User: A phenylalanine sits among aliphatic and acidic side chains on a helical face of my target, a type II toxin-antitoxin VapC family toxin from Myxococcales.

The target sequence is: MRLLLDTCALLWFVDDADQLSATARQQLADGDNEVFVSVASYWEIVIKYHKGRLELPCEPDEWFSAAVAEDALLDVEAPDITALHRLGSPGEHKDPFDRLLIATASRLDLAIVTSDVRFAPYGVKVVW

The starting nanobody is: EVQLVESGGGLVQAGGSLRLSCVASGINIARVGMAWYRQPPGNERDWVATIKKMSPKYADSVKGRFTVSRDNAKNTLYLQMNSLEPEDTATYYCWDEAFEIWGQGTLVTVSS

Co-folded model of the target and the binder:
């Protein structure tokens, strides 16, 4: 299975937080699964960190680079600009970072690891 | 199917050293917490060491003598055991946190 972590799931996974579900832990540990992270999540983390809304044990660039290398994650660098333009709004979910993740997952056929029920109305596969 | 296979156990004199290996399949050890446990003869299984992310933790009885590490490229967990004592005699088990699977164990005997 090819998985894309949403921003909260990424934070919980790297921090080994209890909020990460047992199903998510097993899917992330599964040796047959590829686990992706997006620059959209990195950008959201940087913004929250600078606003004082997120605490990290080190600078965000160091944190993200270490998570990718040490947890064997795959970096998804470029969003699909056409998919972003044509992405609908079937629900009330307007967060631009989540919309970037949805567009990426739809283009690359990734399942999103998220506890947020607002992702499903976009027709993306959700794991939790 | 998750499998953990331990090796490297044997007979060693007190003060000696051994390195245990645990080869994992079915999981990516980079993305899961891993641990070593041991079961002394006739006793319960005791926690020895855990490695999650970059943060190893040790039981007080082995701190400073044992080192847990992993090689993600080989999907292998290690336990370096130094300054061994007869009280370290046990079957050593590898364990993964996500699936809670145990290996079959490797016997370490420390003679005085």
């Amino acid at each position: 299975m090819r998985l894309l972590l949403d921003t909260c799931a990424l934070l919980w996974f790297v921090d080994d937080a209890d909020q990460l579900s047992a199903t998510a832990r097993q899917q992330l540990a599964d040796g047959d699964n590829e686990v992706f992270v997006s620059v959209a999540s990195y950008w959201e983390i940087v913004i929250k960190y600078h606003k004082g809304r997120l605490e990290l044990p080190c600078e965000p660039d160091e944190w993200f680079s270490a998570a990718v290398a040490e947890d064997a994650l795959l970096d998804v660098e470029a969003p699909d600009i056409t998919a972003l333009h044509r992405l609908g709004s079937p629900g009330e979910h307007k967060d631009p970072f989540d919309r970037l993740l949805i567009a990426t997952a739809s283009r690359l056929d990734l399942a999103i690891v998220t506890s947020d029920v607002r992702f499903a109305p976009y027709g993306v596969k959700v794991v939790w | 199917e998750v499998q953990l296979v331990e090796s490297g156990g044997g007979l060693v004199q007190a003060g000696g050293s051994l390195r245990l290996s645990c080869v994992a399949s079915g999981i990516n050890i980079a993305r899961v917490g891993m641990a070593w446990y041991r079961q002394p003869p006739g006793n319960e299984r005791d926690w020895v060491a855990t490695i999650k992310k970059m943060s190893p933790k040790y039981a007080d009885s082995v701190k400073g003598r044992f080192t847990v590490s992993r090689d993600n490229a080989k999907n292998t967990l290690y336990l370096q055991m130094n300054s061994l004592e007869p009280e370290d005699t046990a079957t050593y088990y590898c364990w993964d946190e996500a699936f809670e699977i145990w290996g079959q164990g490797t016997l370490v005997t420390v003679s005085s």

How do they meet?

Reply: All structures and outcomes here are computed predictions, not laboratory measurements. Numbering runs sequentially along each chain, without an antibody scheme. The binder's CDR1 follows the target's backbone around Ala29 and sets Arg31 against that phenylalanine, Phe13. CDR2 faces the target's Asp16, Glu70 and Asp71, while CDR3 rests on its Gln26.

User: What does the first trial, Lys53→Arg in CDR2, do?

Reply: Predicted affinity rises. Like lysine, the arginine touches the target's Val14 and forms a salt bridge with Asp71, though it loses a hydrogen bond to the Phe13 backbone and the packing against Asp71. Its broad guanidinium group may pair better with the carboxylate, but the contacts show no clear gain. This becomes the working design.

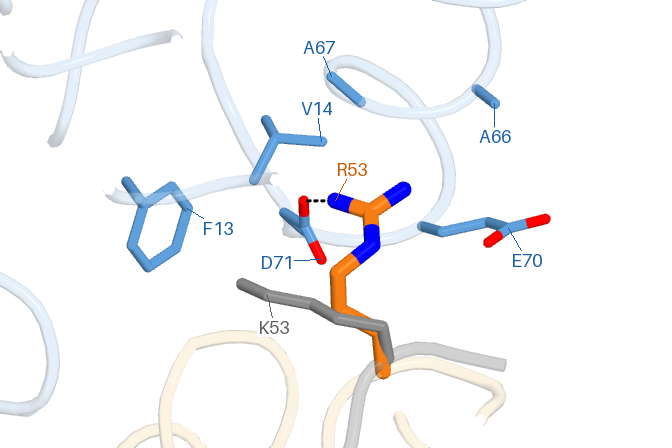
Lys53→Arg near the target's Phe13, Val14 and Asp71, with the old side chain gray, the new one orange and target residues blue. These views use one predicted model apiece and draw its polar contacts as dashes; the discussion ignores those that don't recur across predictions.

User: What about Arg31→Leu/Ala98→Asn?

Reply: The pair is expected to reduce affinity sharply, and no reliable binding pose emerges. The binder's Arg31 lies against the target's Phe13, Leu28 and Val35 and hydrogen-bonds to the backbone of Leu28, Asp30, Asn33 and Ala72. A leucine side chain cannot make those bonds. That is a plausible cause, but Ala98, which contacts the target's Gln26, changes too.

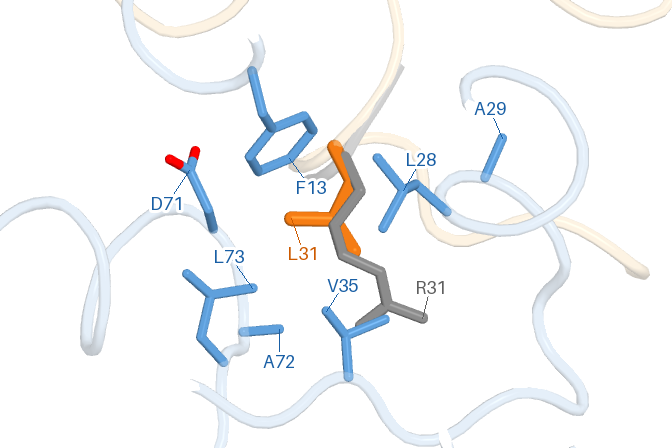
Arg31→Leu, laid onto the earlier design's pose, near the target's Phe13, Leu28 and Val35.

User: And Met54→Arg, also in CDR2?

Reply: Predicted affinity is essentially unchanged. Arginine keeps methionine's contact with the target's Glu70 and adds a salt bridge, while the binder's Arg53 shifts from the target's Val14 to Phe13. The new charge pair may only repay the cost of shedding water. Met54 stays.

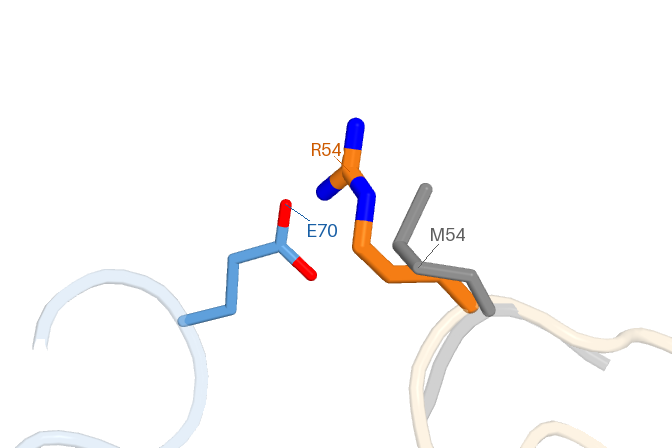
Met54→Arg beside the target's Glu70.

User: How does Gly33→Thr/Glu97→Lys fare?

Reply: It is predicted to strengthen binding. In CDR1, Thr33 hydrogen-bonds to the target's Asp16, where glycine has no steady contact. In CDR3, Lys97 replaces a like-charge encounter with that aspartate by a salt bridge, and the binder's Lys52 gives up its own bridge to it. Lys97 and Ala98 also touch the target's Arg25, although this brings positive charges close together.

Better complementarity around Asp16 is the likely reason, though neither substitution can be credited alone. Both join Arg53 in the working design.

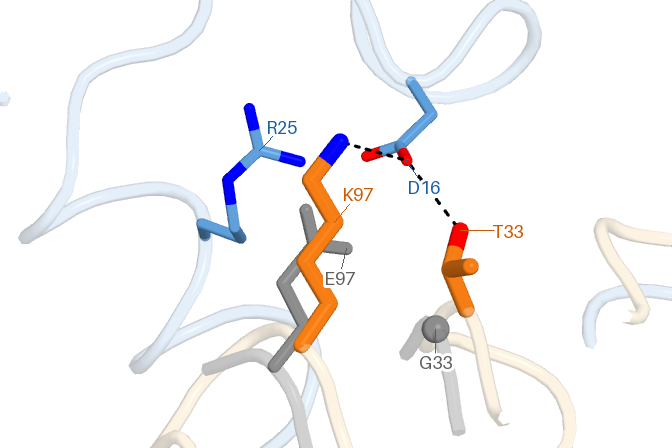
Gly33→Thr/Glu97→Lys with the target's Asp16 and Arg25.

User: What happens with Asn28→Asp in CDR1?

Reply: Predicted affinity falls, so Asn28 stays. Both residues make the same backbone-to-backbone hydrogen bond with the target's Ala29, so the contacts do not explain the loss. A negative charge may be unwelcome facing such an acidic surface.

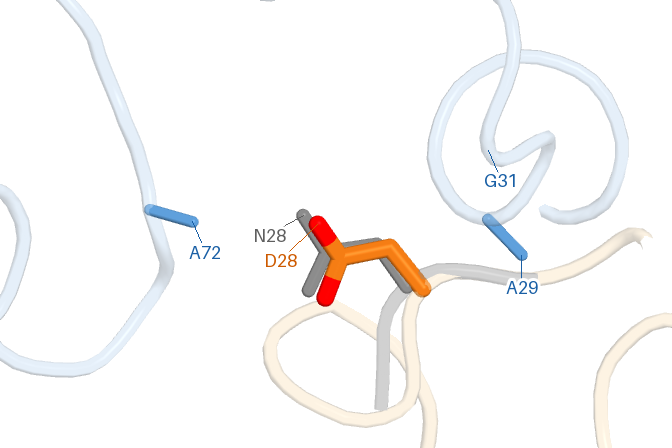
Asn28→Asp near the target's Ala29, Gly31 and Ala72.

User: Suppose Val32→Thr/Met54→Arg are combined?

Reply: The variant is about level by the score and is not adopted. Valine packs against the target's Ala29, whereas the more polar threonine only grazes it. Arg54 again pairs with the target's Glu70. Either both effects are small or they offset each other.

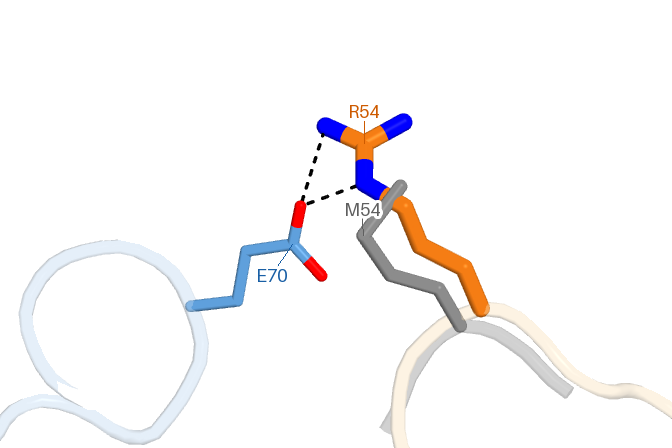
Met54→Arg, from the paired substitution, with the target's Glu70.

User: What does Ile27→Val/Phe99→His give?

Reply: Predicted affinity falls steeply. Valine preserves isoleucine's contact with the target's Ala29. Histidine, however, makes only glancing contact with the target's Gln26 and Ala29, where phenylalanine sits firmly on Gln26, and the binder's Ala98 loses its backbone hydrogen bond to that glutamine. This suggests that the smaller, more polar ring unsettles CDR3, although Val27 may contribute.

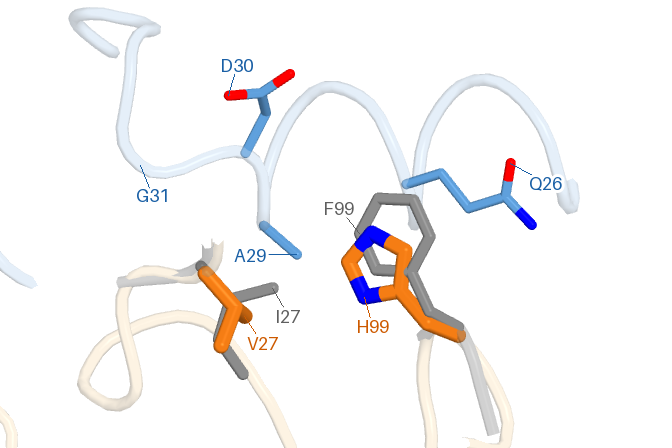
Ile27→Val/Phe99→His near the target's Gln26 and Ala29.

User: And Arg31→Phe by itself?

Reply: It is predicted to weaken binding. The ring retains the contacts with the target's Phe13, Leu28 and Val35 and adds Asp71, but all of arginine's hydrogen bonds to the target backbone disappear. New contacts elsewhere, from the binder's Arg53 to the target's Ala67 backbone and from Met54 to Val14, do not compensate. Filling this pocket seems insufficient when its backbone carbonyls lack a donor. Arg31 stays.

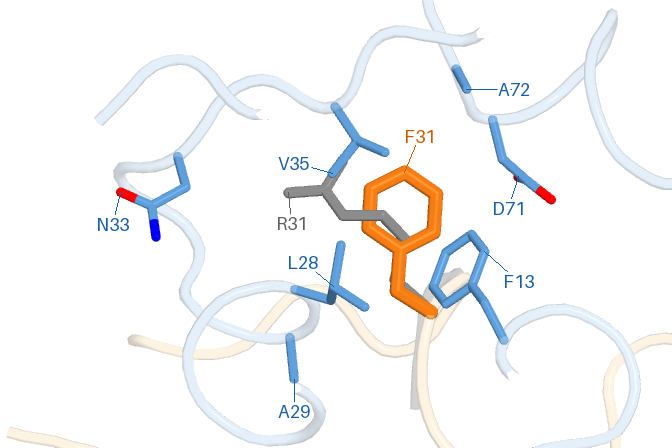
Arg31→Phe among the target's Phe13, Leu28, Val35 and Asp71.

User: How about Ala30→Arg/Arg53→Leu?

Reply: Predicted affinity holds roughly steady, and the working design stands. Leu53 gives up the salt bridge to the target's Asp71 but packs against Val14, Ala67 and Asp71. Arg30 extends alanine's contact with Asp71 to the target's Ala72. Added packing may replace the lost charge pair, or Arg30 may be making up for a cost at position 53.

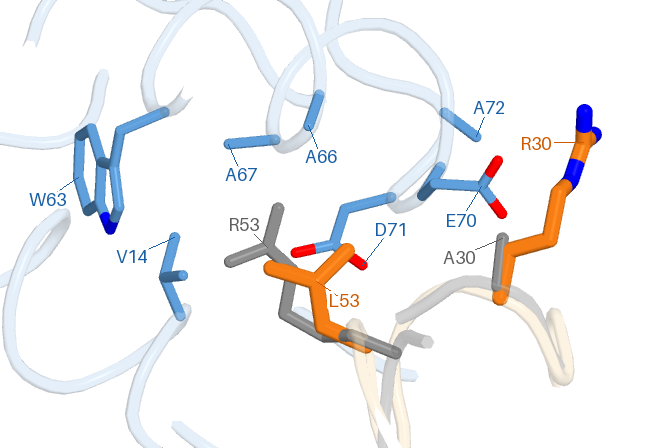
Ala30→Arg/Arg53→Leu near the target's Val14, Ala67, Asp71 and Ala72.

User: What comes of Arg53→Lys/Phe99→Lys?

Reply: This variant is far inferior by the score. Lys53 keeps arginine's contacts with the target's Val14 and Asp71, salt bridge included, and Lys99 still touches Gln26, so the contacts offer little explanation. Reversing the first trial probably costs something, and a flexible, charged chain at position 99 may be a poor replacement for a flat ring.

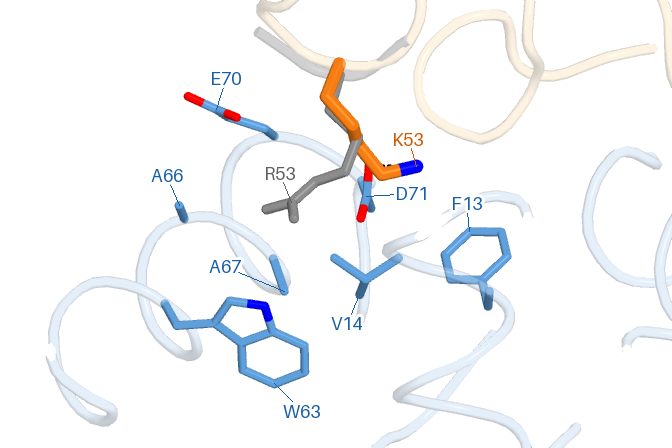
Arg53→Lys, from the paired substitution, near the target's Val14 and Asp71.

User: And Arg31→Leu/Val32→Leu?

Reply: Binding is predicted to weaken greatly, with no dependable pose from which to read new contacts. Leu31 again removes the donors for the target's backbone, and the larger Leu32 might crowd the target's Ala29. Both variants carrying Leu31 lose a credible pose, which implicates it without isolating it.

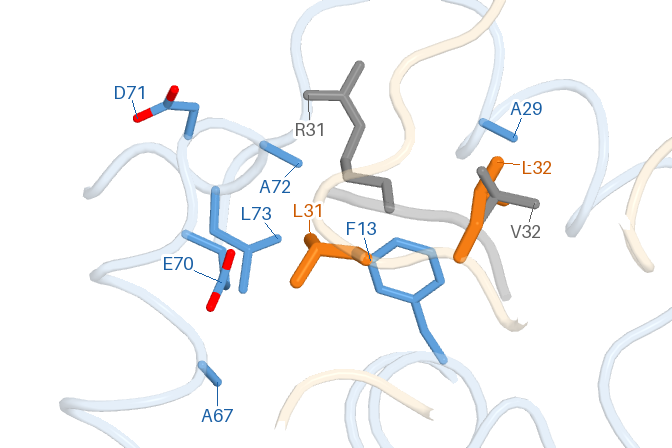
Arg31→Leu/Val32→Leu near the target's Phe13, Ala29 and Asp71.

User: What does Asn28→Val do?

Reply: It is expected to leave affinity about where it is, and Asn28 is kept. The hydrogen bond to the target's Ala29 runs between backbones and survives. Since valine is tolerated, the earlier loss with aspartate more likely reflects its charge than the missing amide.

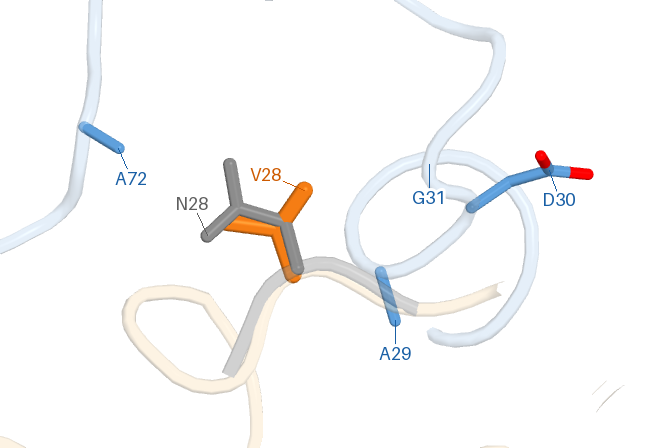
Asn28→Val near the target's Ala29, Asp30 and Gly31.

User: What about Met54→Arg alone, now that Thr33 and Lys97 are present?

Reply: Again the score shows no real difference. Arginine touches the target's Glu70 as methionine does and adds the salt bridge, so this charge pair appears dispensable in both backgrounds. Met54 remains.

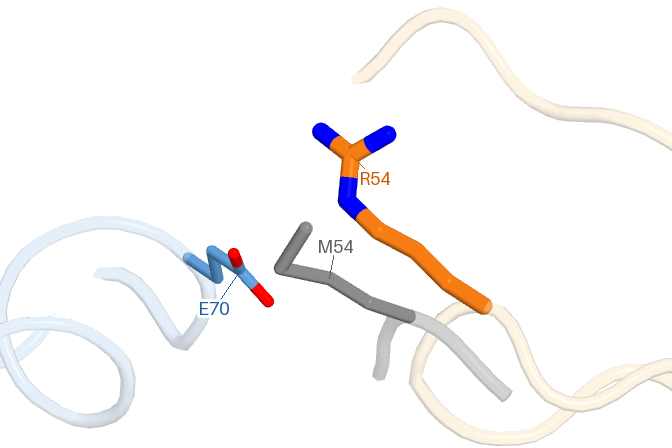
Met54→Arg next to the target's Glu70.

User: How does Ala30→Thr/Arg31→Lys compare?

Reply: It is expected to reduce affinity. Lys31 keeps the positive charge and the packing against the target's Phe13, Leu28 and Val35, yet makes none of arginine's hydrogen bonds to the backbone. Thr30 only brushes the target's Glu70, Asp71 and Ala72, where alanine rests on Asp71. Either change could hurt, but the result fits a need for arginine's spread of donors beyond charge alone.

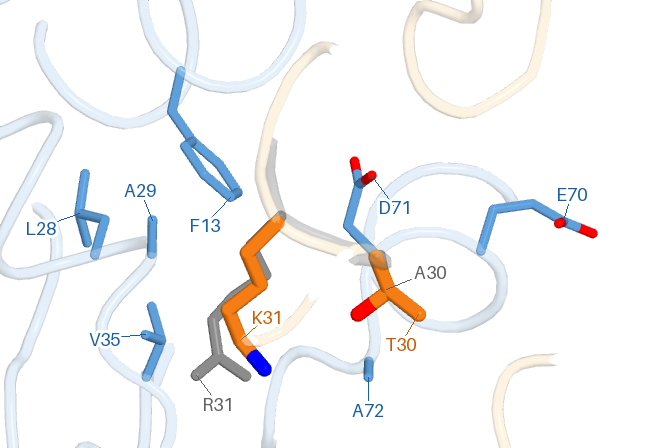
Ala30→Thr/Arg31→Lys near the target's Phe13, Leu28, Val35 and Asp71.

User: And Met54→Arg/Pro56→Thr?

Reply: Predicted affinity hardly moves, so neither is carried forward. This time Arg54 leaves the target's Glu70, hydrogen-bonds to the Trp63 backbone, touches Ala66 and forms a salt bridge with Asp71, while the binder's Arg53 loses its own. One bridge seems simply to replace another. Neither proline nor threonine at position 56 steadily contacts the target.

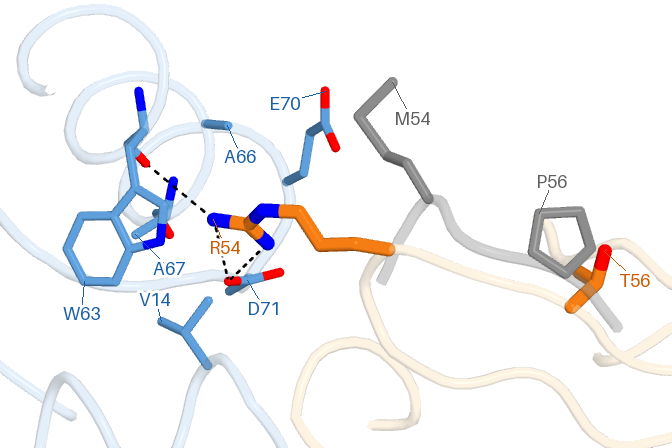
Met54→Arg/Pro56→Thr near the target's Trp63, Ala66, Glu70 and Asp71.

User: What happens with Asn28→Thr/Arg31→Tyr?

Reply: Predicted affinity falls heavily, and the binder has no trustworthy pose. Asn28 binds the target's Ala29 through its backbone and tolerates valine, so suspicion rests mainly on Tyr31. Its rigid ring and hydroxyl probably cannot reproduce arginine's bonds around the pocket, though the pairing leaves this unproven.

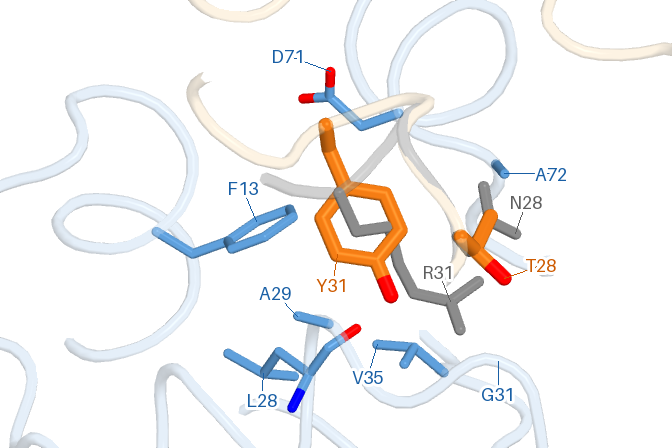
Asn28→Thr/Arg31→Tyr, laid onto the earlier design's pose, near the target's Phe13, Leu28, Ala29 and Val35.

User: Which design comes out best, and what does this target want?

Reply: The best carries Gly33→Thr/Lys53→Arg/Glu97→Lys and is far superior to the start by the score. Its interface is confidently modelled and includes hydrogen bonds from the binder's framework Arg70 and Asn72 to the target's Glu70 backbone.

Its sequence is: EVQLVESGGGLVQAGGSLRLSCVASGINIARVTMAWYRQPPGNERDWVATIKRMSPKYADSVKGRFTVSRDNAKNTLYLQMNSLEPEDTATYYCWDKAFEIWGQGTLVTVSS

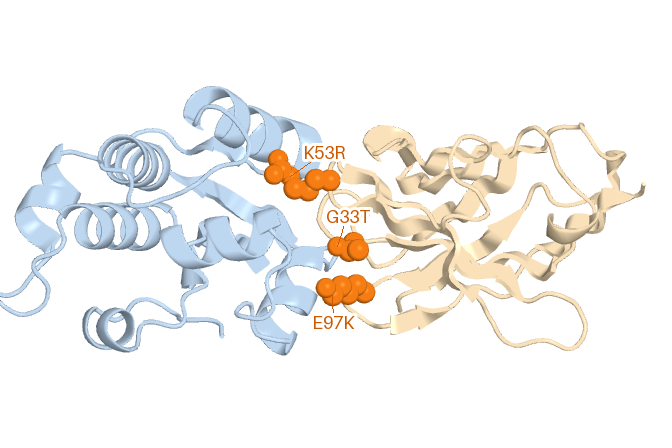
The whole final complex, with the target pale blue, the binder pale orange and side chains that differ from the start as orange spheres.

Above all, the predictions favor arginine at binder position 31, packing against the target's Phe13 while donating hydrogen bonds to the surrounding backbone. They favor Thr33 and Lys97 together around the target's Asp16, and arginine over lysine at position 53, near its Val14 and Asp71. Leucine there is tolerated in company with Arg30. Phe99 on the target's Gln26 looks worth keeping, though it changes only in paired substitutions.

Binder position 28 accepts asparagine or valine, and an extra salt bridge from position 54 brings no predicted gain. The changes to avoid are replacing Arg31, placing aspartate at position 28, restoring the Gly33 and Glu97 pair, and probably trading Phe99 for a polar or charged side chain.